# Designing a minibinder for a putative alpha-mannosidase from Actinomycetes

Target sequence: MTGGVAEVAALVAVDRDAVVATAVKPADDGSGDVVVRLHEAHGGRVRATLTADFEVADVTATDLLERPPPETPPYDGRRVALRLRPFELVTLRLRRVRAR

Starting binder sequence: PSLAFRIFRSTIEPGGKLAPEYADLAKLVLKVTEKFASEGGTDMKELKRKVKEALKKNGFSEDDIEDGFSIVNFYFFLKEQYN

Modelled complex:
């Protein structure tokens, strides 16, 4: 267990302190999707798990300056697997599973 | 130097949290970026070309060059934030 999460820790947590979330916010399009901006902060390659407080229906990822996405991160349930290069910036868009 | 460059340098150069196996790569990218900025360079594609050339010259692999590009992306992100 680690306390290295953002102040609004209810939405997402990351299990490595080398990965810093710089923004966690709702998407601007009113979809209810959650946008997470994060980067690697230690100058190395890192594998980390992002855990949302909701079940994830879909994940898309973009880097900062390129529109073609990198590989879609694997995800299962609430967990998203991240592999980041040194100081790599990633914006994730997380779609939540809707209760019906 | 610009605020963005000062933040970039302080983030990737000092502090002791840098993974040791990437220290040489980060130092070379910083050196190339500093020279580029001092010469008035503004084009990310041109900086990536210069970084790639420097890394190849110093024996870094193709995969290491991608790490270098990631660091250049970070520099340009800071320029947008603190411009």
């Amino acid at each position: 267990m680690t306390g290295g999460v953002a102040e609004v820790a209810a939405l997402v947590a990351v299990d490595r302190d080398a990965v810093v979330a710089t923004a966690v916010k709702p998407a601007d399009d009113g979809s209810g999707d959650v946008v997470v901006r994060l980067h690697e902060a230690h100058g190395g390659r890192v594998r980390a798990t992002l855990t949302a407080d909701f079940e994830v229906a879909d994940v898309t990822a973009t880097d900062l300056l390129e529109r073609p996405p990198p590989e879609t991160p694997p995800y299962d349930g609430r967990r998203v697997a991240l592999r980041l290069r040194p100081f790599e910036l990633v914006t994730l868009r997380l779609r939540r599973v809707r209760a019906r | 130097p610009s605020l963005a460059f000062r933040i970039f340098r302080s983030t990737i150069e000092p502090g002791g949290k840098l993974a040791p196996e990437y220290a040489d790569l980060a130092k070379l990218v910083l050196k190339v970026t500093e020279k580029f900025a001092s010469e008035g360079g503004t084009d990310m594609k041109e900086l990536k070309r210069k970084v790639k050339e420097a890394l190849k010259k110093n024996g870094f692999s193709e995969d290491d060059i991608e790490d270098g590009f990631s660091i250049v992306n970070f520099y340009f992100f800071l320029k947008e934030q603190y411009n």

All structures and outcomes here are computed predictions, and none comes from a binding experiment.

## Variant 1: K48R, F77W

What follows from arginine in helix 3 and tryptophan in helix 4?

Prediction: The variant ranks higher than the starting design and becomes the current lead. Binder Arg48 loses lysine's faint contact with target Glu66, and Trp77 keeps target Leu89 but lets go of Leu64. Binder Ala19 gains a backbone hydrogen bond with target Gly43, while binder Ile12 and Asp64 loosen from target Phe87 and Arg45, respectively. These mixed changes do not clearly explain the gain.

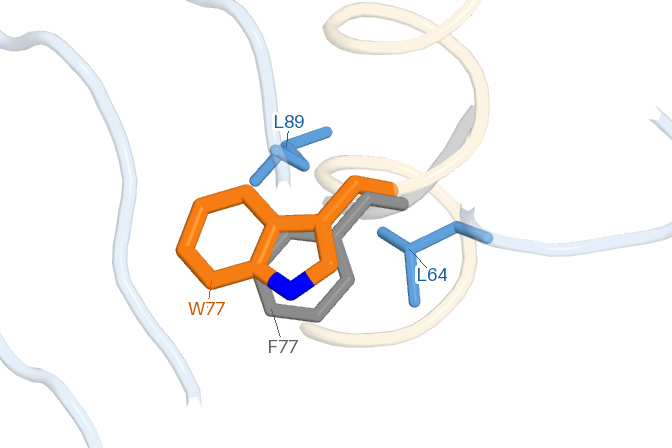
F77W near target Leu64 and Leu89, with the old side chain gray, the new one orange and target residues blue. In every panel, a dashed line is a polar contact in that particular model; the text counts only contacts that most of the models share.

## Variant 2: E66D, D67E

Can neighboring acids in helix 4 trade lengths?

Prediction: The swap ranks far lower than the current lead, with no reliable pose. In the lead, binder Glu66 pairs with target Arg67, while binder Asp67 forms salt bridges with target Arg45 and Arg85. Charge is conserved, so the reach of the carboxylates probably matters.

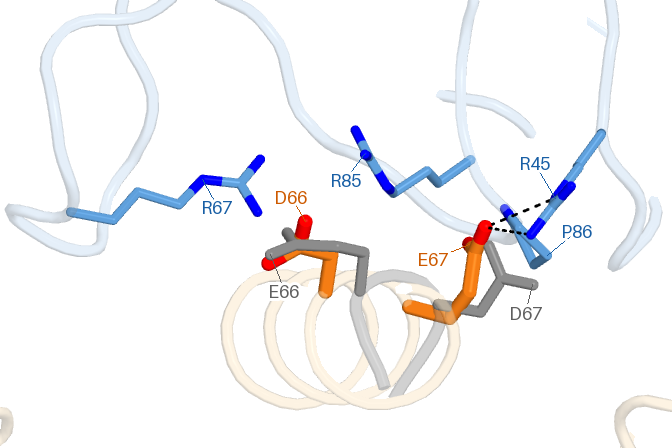
D67E and E66D with target Arg45, Arg67, Arg85 and Pro86.

## Variant 3: K45L, D67L, S70Y, W77I

How does a more hydrophobic surface on helices 3 and 4 fare?

Prediction: It ranks far lower and cannot be placed with confidence. Leucines cannot reproduce the salt bridges from binder Lys45 to target Glu66, or from binder Asp67 to the target arginines. Tyrosine may also crowd the spot where binder Ser70 hydrogen-bonds to the backbone of target Pro86.

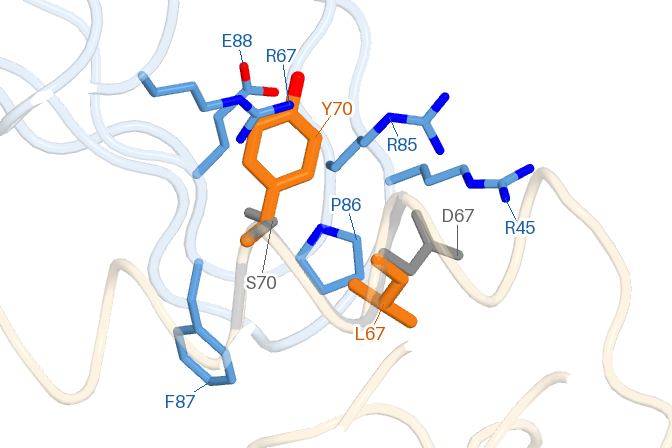
S70Y and D67L, superimposed on the earlier pose, with target Arg45, Arg67 and Arg85 through Glu88.

## Variant 4: T11W, A19Y

What do aromatic rings do in helix 1 and the following loop?

Prediction: This pair ranks lower than the current lead. Binder Trp11 rests on target Phe87, as threonine does. Tyr19 lies against target Gly44, but alanine's backbone hydrogen bond to Gly43 is gone. Added packing elsewhere, including binder Phe8 on target Phe87, apparently does not compensate.

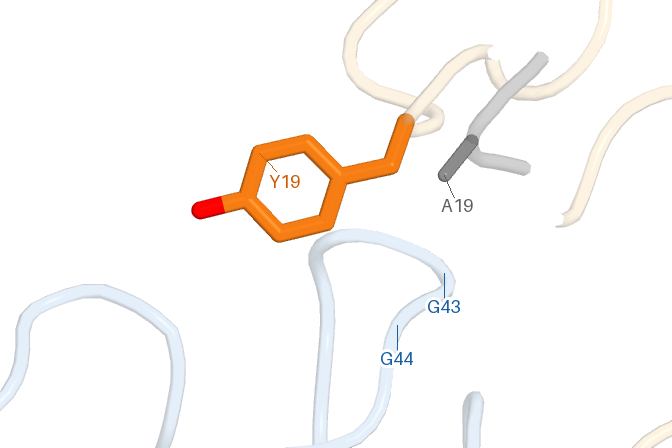
A19Y beside target Gly43 and Gly44.

## Variant 5: I12L, K17E

How does helix 1 respond to a leucine and a charge reversal?

Prediction: The design ranks lower. Binder Leu12 sits more fully on target Phe87, but Glu17 only grazes His42, whereas lysine also brushes Ala41, Gly43 and Phe87. Binder Leu18 leaves target Phe87, and the bond between binder Ala19 and target Gly43 disappears. Those losses may outweigh the new packing.

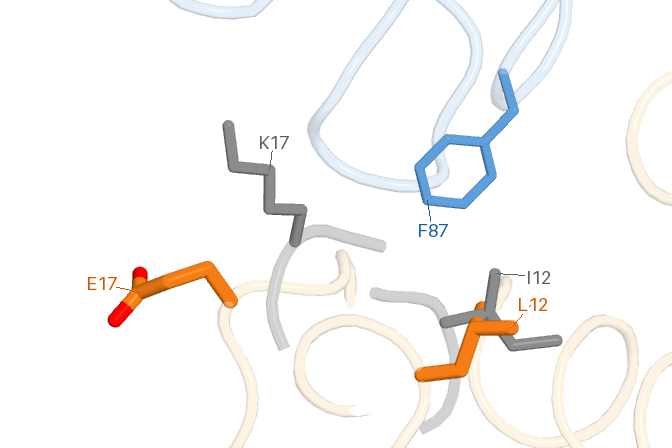
K17E and I12L with target Phe87, the old binder overlaid on the new pose.

## Variant 6: I12F, L18V, D63N, D67R

What happens when helix 1 is repacked and helix 4 becomes more positive?

Prediction: The result ranks far lower, without a dependable pose. In the lead, binder Asp63 and Asp67 both pair with target Arg45 and Arg85. Neutralizing one and reversing the other probably replaces attraction with repulsion. Valine also shortens binder residue 18, where leucine covers target Gly43, Pro86 and Phe87.

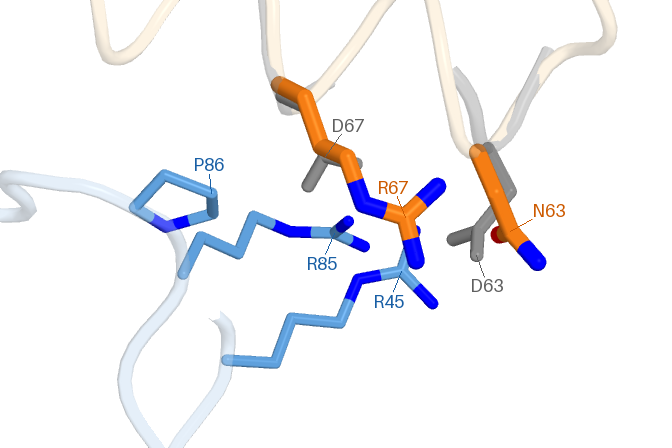
D67R and D63N, placed on the earlier pose, with target Arg45, Arg85 and Pro86.

## Variant 7: M44I, K45F

How do isoleucine and phenylalanine fare side by side in helix 3?

Prediction: They rank higher, and this variant becomes the current lead. Binder Ile44 keeps methionine's contact with target Leu65. Binder Phe45 joins it there, giving up lysine's salt bridge to target Glu66. Nonpolar side chains suit a leucine surface, but neither mutation can be credited alone.

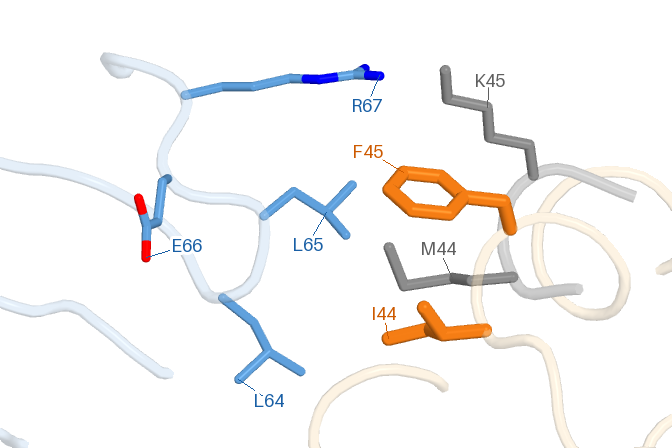
M44I and K45F with target Leu64, Leu65, Glu66 and Arg67.

## Variant 8: Y22T, W77H

What is the effect of smaller polar residues in helices 2 and 4?

Prediction: The variant ranks lower than the current lead. Binder Thr22 hydrogen-bonds to the backbone of target Gly43 but loses tyrosine's packing on Pro86, which binder Leu18 also leaves. Binder His77 still touches target Leu89. Reduced cover of Pro86 and loss of binder Ala19's backbone bond are plausible costs.

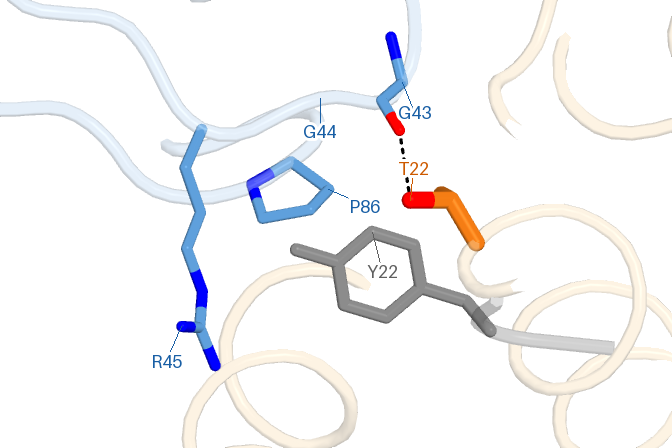
Y22T with target Gly43, Gly44, Arg45 and Pro86.

## Variant 9: T11I, L18M, A19N, S70H

What comes of changing helix 1, its adjoining loop and helix 4 together?

Prediction: The combination ranks far lower. Binder Ile11 stays on target Phe87, but Met18 loses Gly43 and Pro86, and Asn19 merely brushes Gly43. Binder His70 lies against target Arg85 and Glu88 without serine's hydrogen bond to the Pro86 backbone. A ring may be too bulky there, though the other mutations could share the blame.

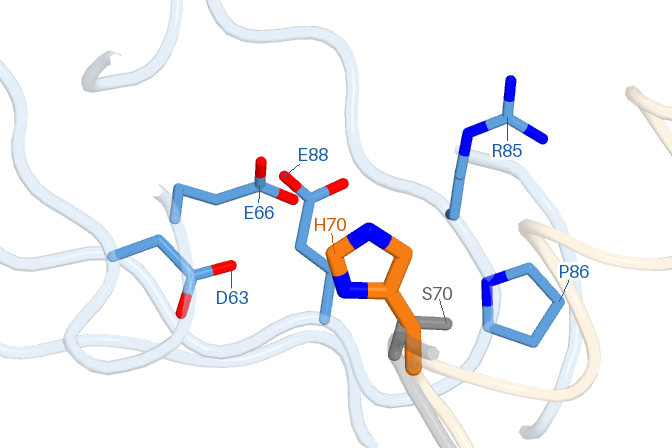
S70H with target Asp63, Glu66, Arg85, Pro86 and Glu88.

## Variant 10: F45E, E62D

What do glutamate in helix 3 and a shorter acid in helix 4 change?

Prediction: The variant ranks about the same, so the current lead stays. Binder Glu45 exchanges packing on target Leu65 for a salt bridge with target Arg67, perhaps an even trade. Binder residue 62 makes no lasting target contact as either acid.

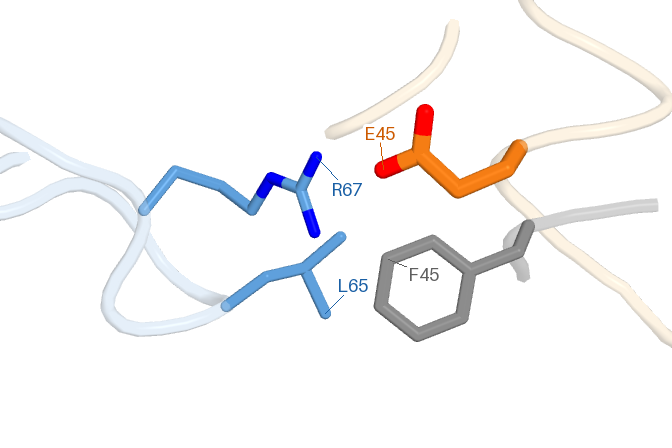
F45E with target Leu65 and Arg67.

## Variant 11: R48Y, D63A, D67L, F76Y

What happens with two new tyrosines and two fewer aspartates?

Prediction: This set ranks far lower and yields no trustworthy pose. Binder Tyr48 removes a positive charge near target Arg67, and Tyr76 replaces a residue that hardly reaches target Leu64. The likelier problem is that binder Ala63 and Leu67 offer no countercharge to target Arg45 and Arg85.

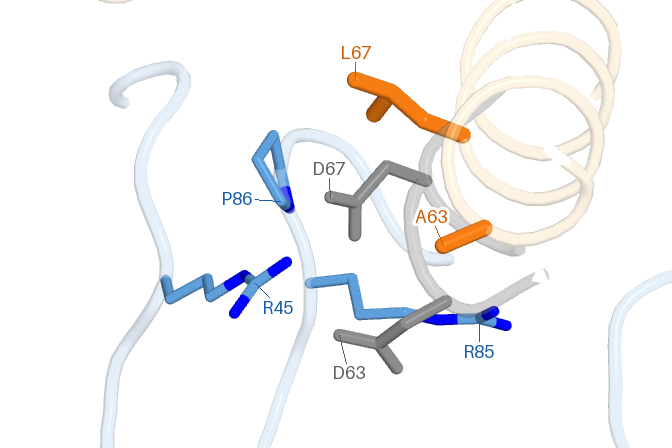
D67L and D63A with target Arg45, Arg85 and Pro86.

## Variant 12: D67E, F74V

How does helix 4 take a longer acid and a smaller hydrophobic residue?

Prediction: It ranks far lower, and the pose is uncertain. Glutamate at binder position 67 may overshoot the geometry that aspartate makes with target Arg45 and Arg85. Valine also removes the ring that binder Phe74 sets against target Phe87, so either mutation could be responsible.

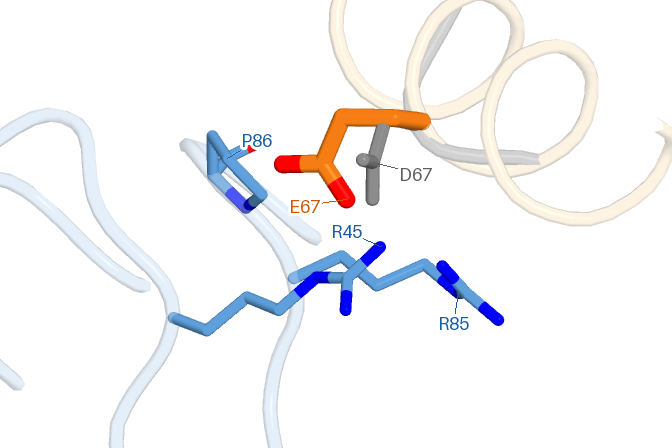
D67E, superimposed on the earlier pose, with target Arg45, Arg85 and Pro86.

## Variant 13: Y22H, F74L

Can histidine and leucine stand in for larger rings in helices 2 and 4?

Prediction: Together they rank far lower. Binder His22 loses target Pro86 and only skims Gly43, Gly44 and Arg45, while binder Ala19 loses its backbone bond. Binder Leu74 still reaches target Phe87, but without an aromatic face. Large rings may fill these sites better.

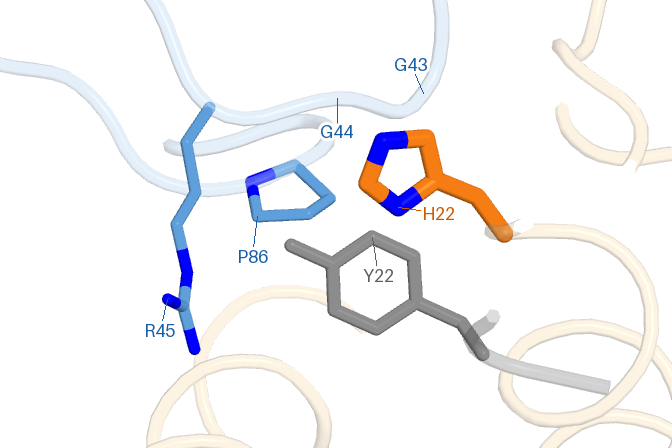
Y22H with target Gly43, Gly44, Arg45 and Pro86.

## Variant 14: A19M, D63N

What results from methionine in the loop and an amide in helix 4?

Prediction: The pair ranks lower. Binder Asn63 still hydrogen-bonds to target Arg45 and Arg85, but these neutral interactions are expected to be weaker than aspartate's salt bridges. Binder Met19 also loses the backbone bond to target Gly43, so the cost cannot be assigned to charge alone.

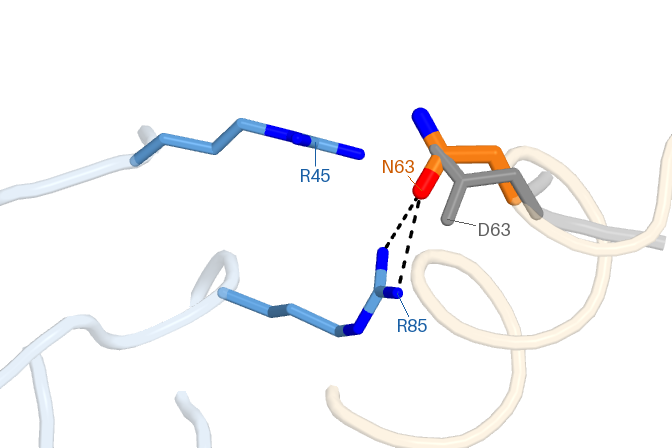
D63N with target Arg45 and Arg85.

## Variant 15: A26L, F69Y

What do slightly larger residues in helices 2 and 4 bring?

Prediction: This variant ranks higher and takes over as the current lead. Binder Leu26 reaches target Gly43 and Phe87, where alanine makes no lasting contact. Binder Leu18 shifts from Gly43, Pro86 and Phe87 onto target His42, and binder Ile12 settles on Phe87. Tyr69, like phenylalanine, stays clear of the target, so Leu26 is the likelier contributor, though it is not tested alone.

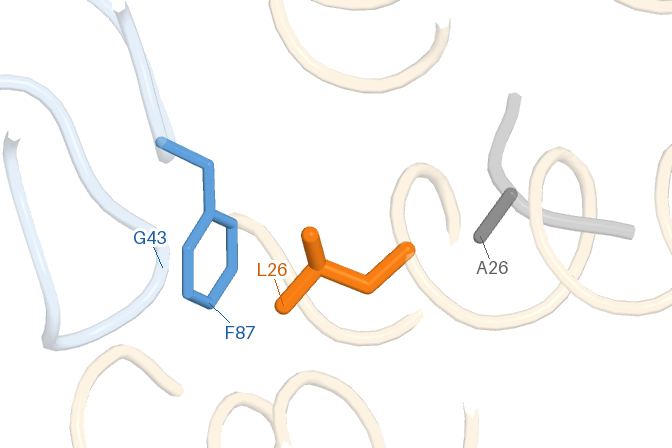
A26L with target Gly43 and Phe87.

## Variant 16: L18R, E66D

How do arginine in helix 1 and aspartate in helix 4 compare with the current lead?

Prediction: They rank lower. Binder Arg18 keeps leucine's packing on target His42 and adds a hydrogen bond to its backbone. Binder Asp66 stays against target Arg85 and adds a salt bridge. The contacts look favorable and leave the drop unexplained, although aspartate generally supports a helix less well than glutamate.

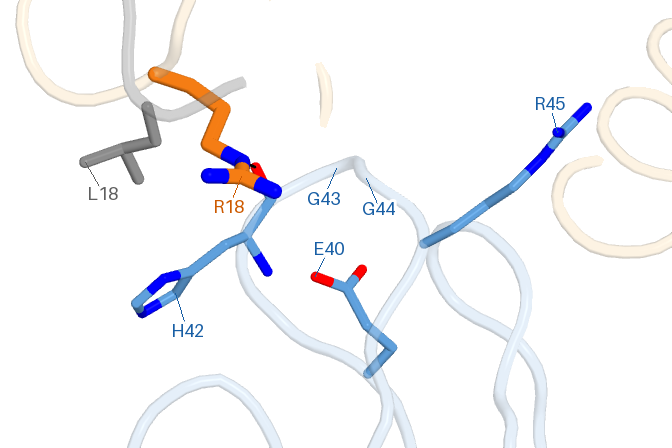
L18R with target Glu40, His42, Gly43, Gly44 and Arg45.

## Variant 17: R48K, F60K

What do lysines do in helix 3 and the loop after it?

Prediction: The ranking is essentially unchanged, and the current lead stays. Binder Arg48 sits near the like-charged target Arg67, whereas Lys48 just brushes target Leu65. Binder position 60 has no lasting target contact with either residue. Both sites appear peripheral.

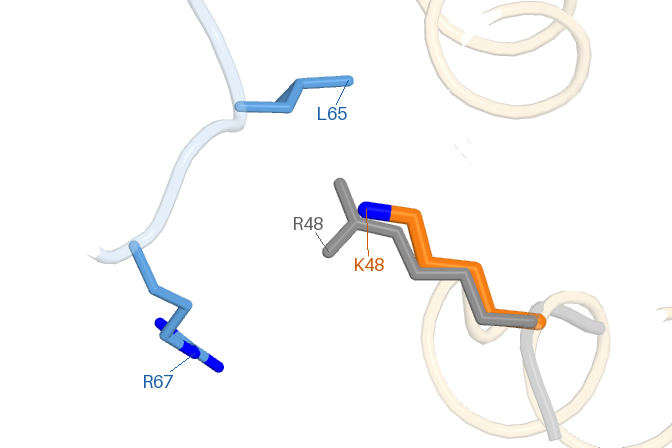
R48K with target Leu65 and Arg67.

## Variant 18: T11N, L18R, A19N, F45E

What follows from polar residues in helix 1, its adjoining loop and helix 3?

Prediction: The variant ranks higher and becomes the current lead. Binder Asn11 and Arg18 retain contacts with target Phe87 and His42, respectively, and residue 45 stays off the target. Binder Asn19 keeps alanine's packing on target Gly43, adds Gly44 and hydrogen-bonds to the His42 backbone. Binder Tyr22 gains target Pro86 as Leu26 loses Phe87. The new hydrogen bond may help, but L18R and A19N each also occur in a lower-ranking variant, so context seems to matter.

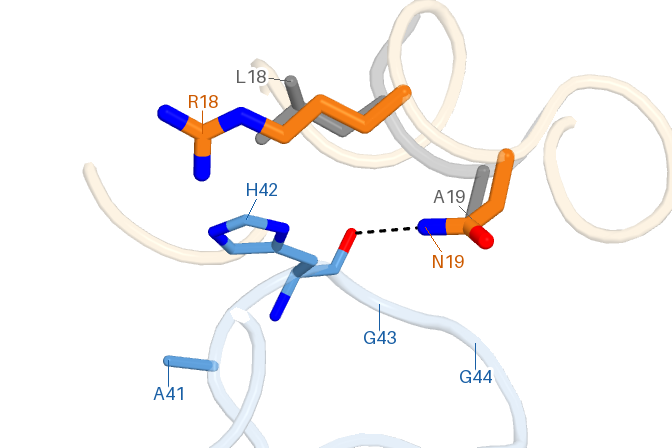
A19N and L18R with target Ala41, His42, Gly43 and Gly44.

## The final design

Variant 18 is the best overall, ranking far higher than the start with a confidently predicted interface. It carries T11N, L18R, A19N, A26L, M44I, K45E, K48R, F69Y and F77W.

Final sequence: PSLAFRIFRSNIEPGGKRNPEYADLLKLVLKVTEKFASEGGTDIEELRRKVKEALKKNGFSEDDIEDGYSIVNFYFWLKEQYN

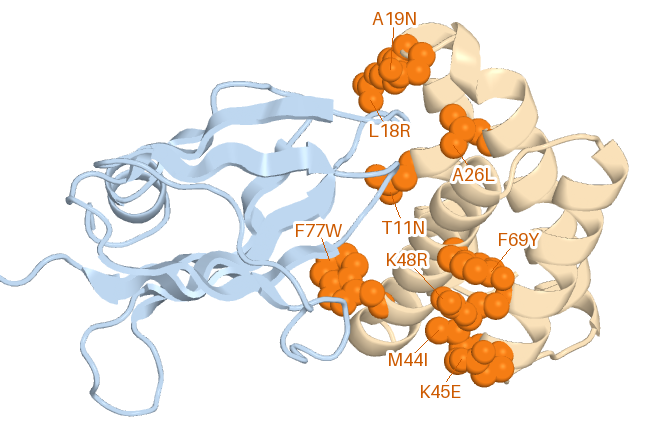
The final complex, with the target pale blue, the binder pale orange and side chains that differ from the start as orange spheres.

## What this target wants from a binder

The predictions favor an acidic helix 4, with binder Asp63, Asp64 and Asp67 facing target Arg45, and Asp63 and Asp67 also engaging Arg85. Every variant that replaces Asp67, even with glutamate, ranks far lower, although each carries other mutations. Nearby, they favor a small hydrogen-bonding residue, binder Ser70, against the backbone of target Pro86 and Glu88.

Around this polar center, the favored designs use large nonpolar surfaces: binder Tyr22 and Ile71 on target Pro86, Ile12 and Phe74 on Phe87, and Trp77 on Leu64 and Leu89. The target loop from His42 to Gly44 appears to suit close packing and backbone hydrogen bonding, supplied by binder Arg18, Asn19 and Leu26. Binder positions 45, 48, 60 and 62 look more tolerant.

The predictions argue against removing the charge at binder position 63 or 67, changing the length of the acids at 66 and 67, enlarging Ser70, or shrinking Tyr22 or Phe74.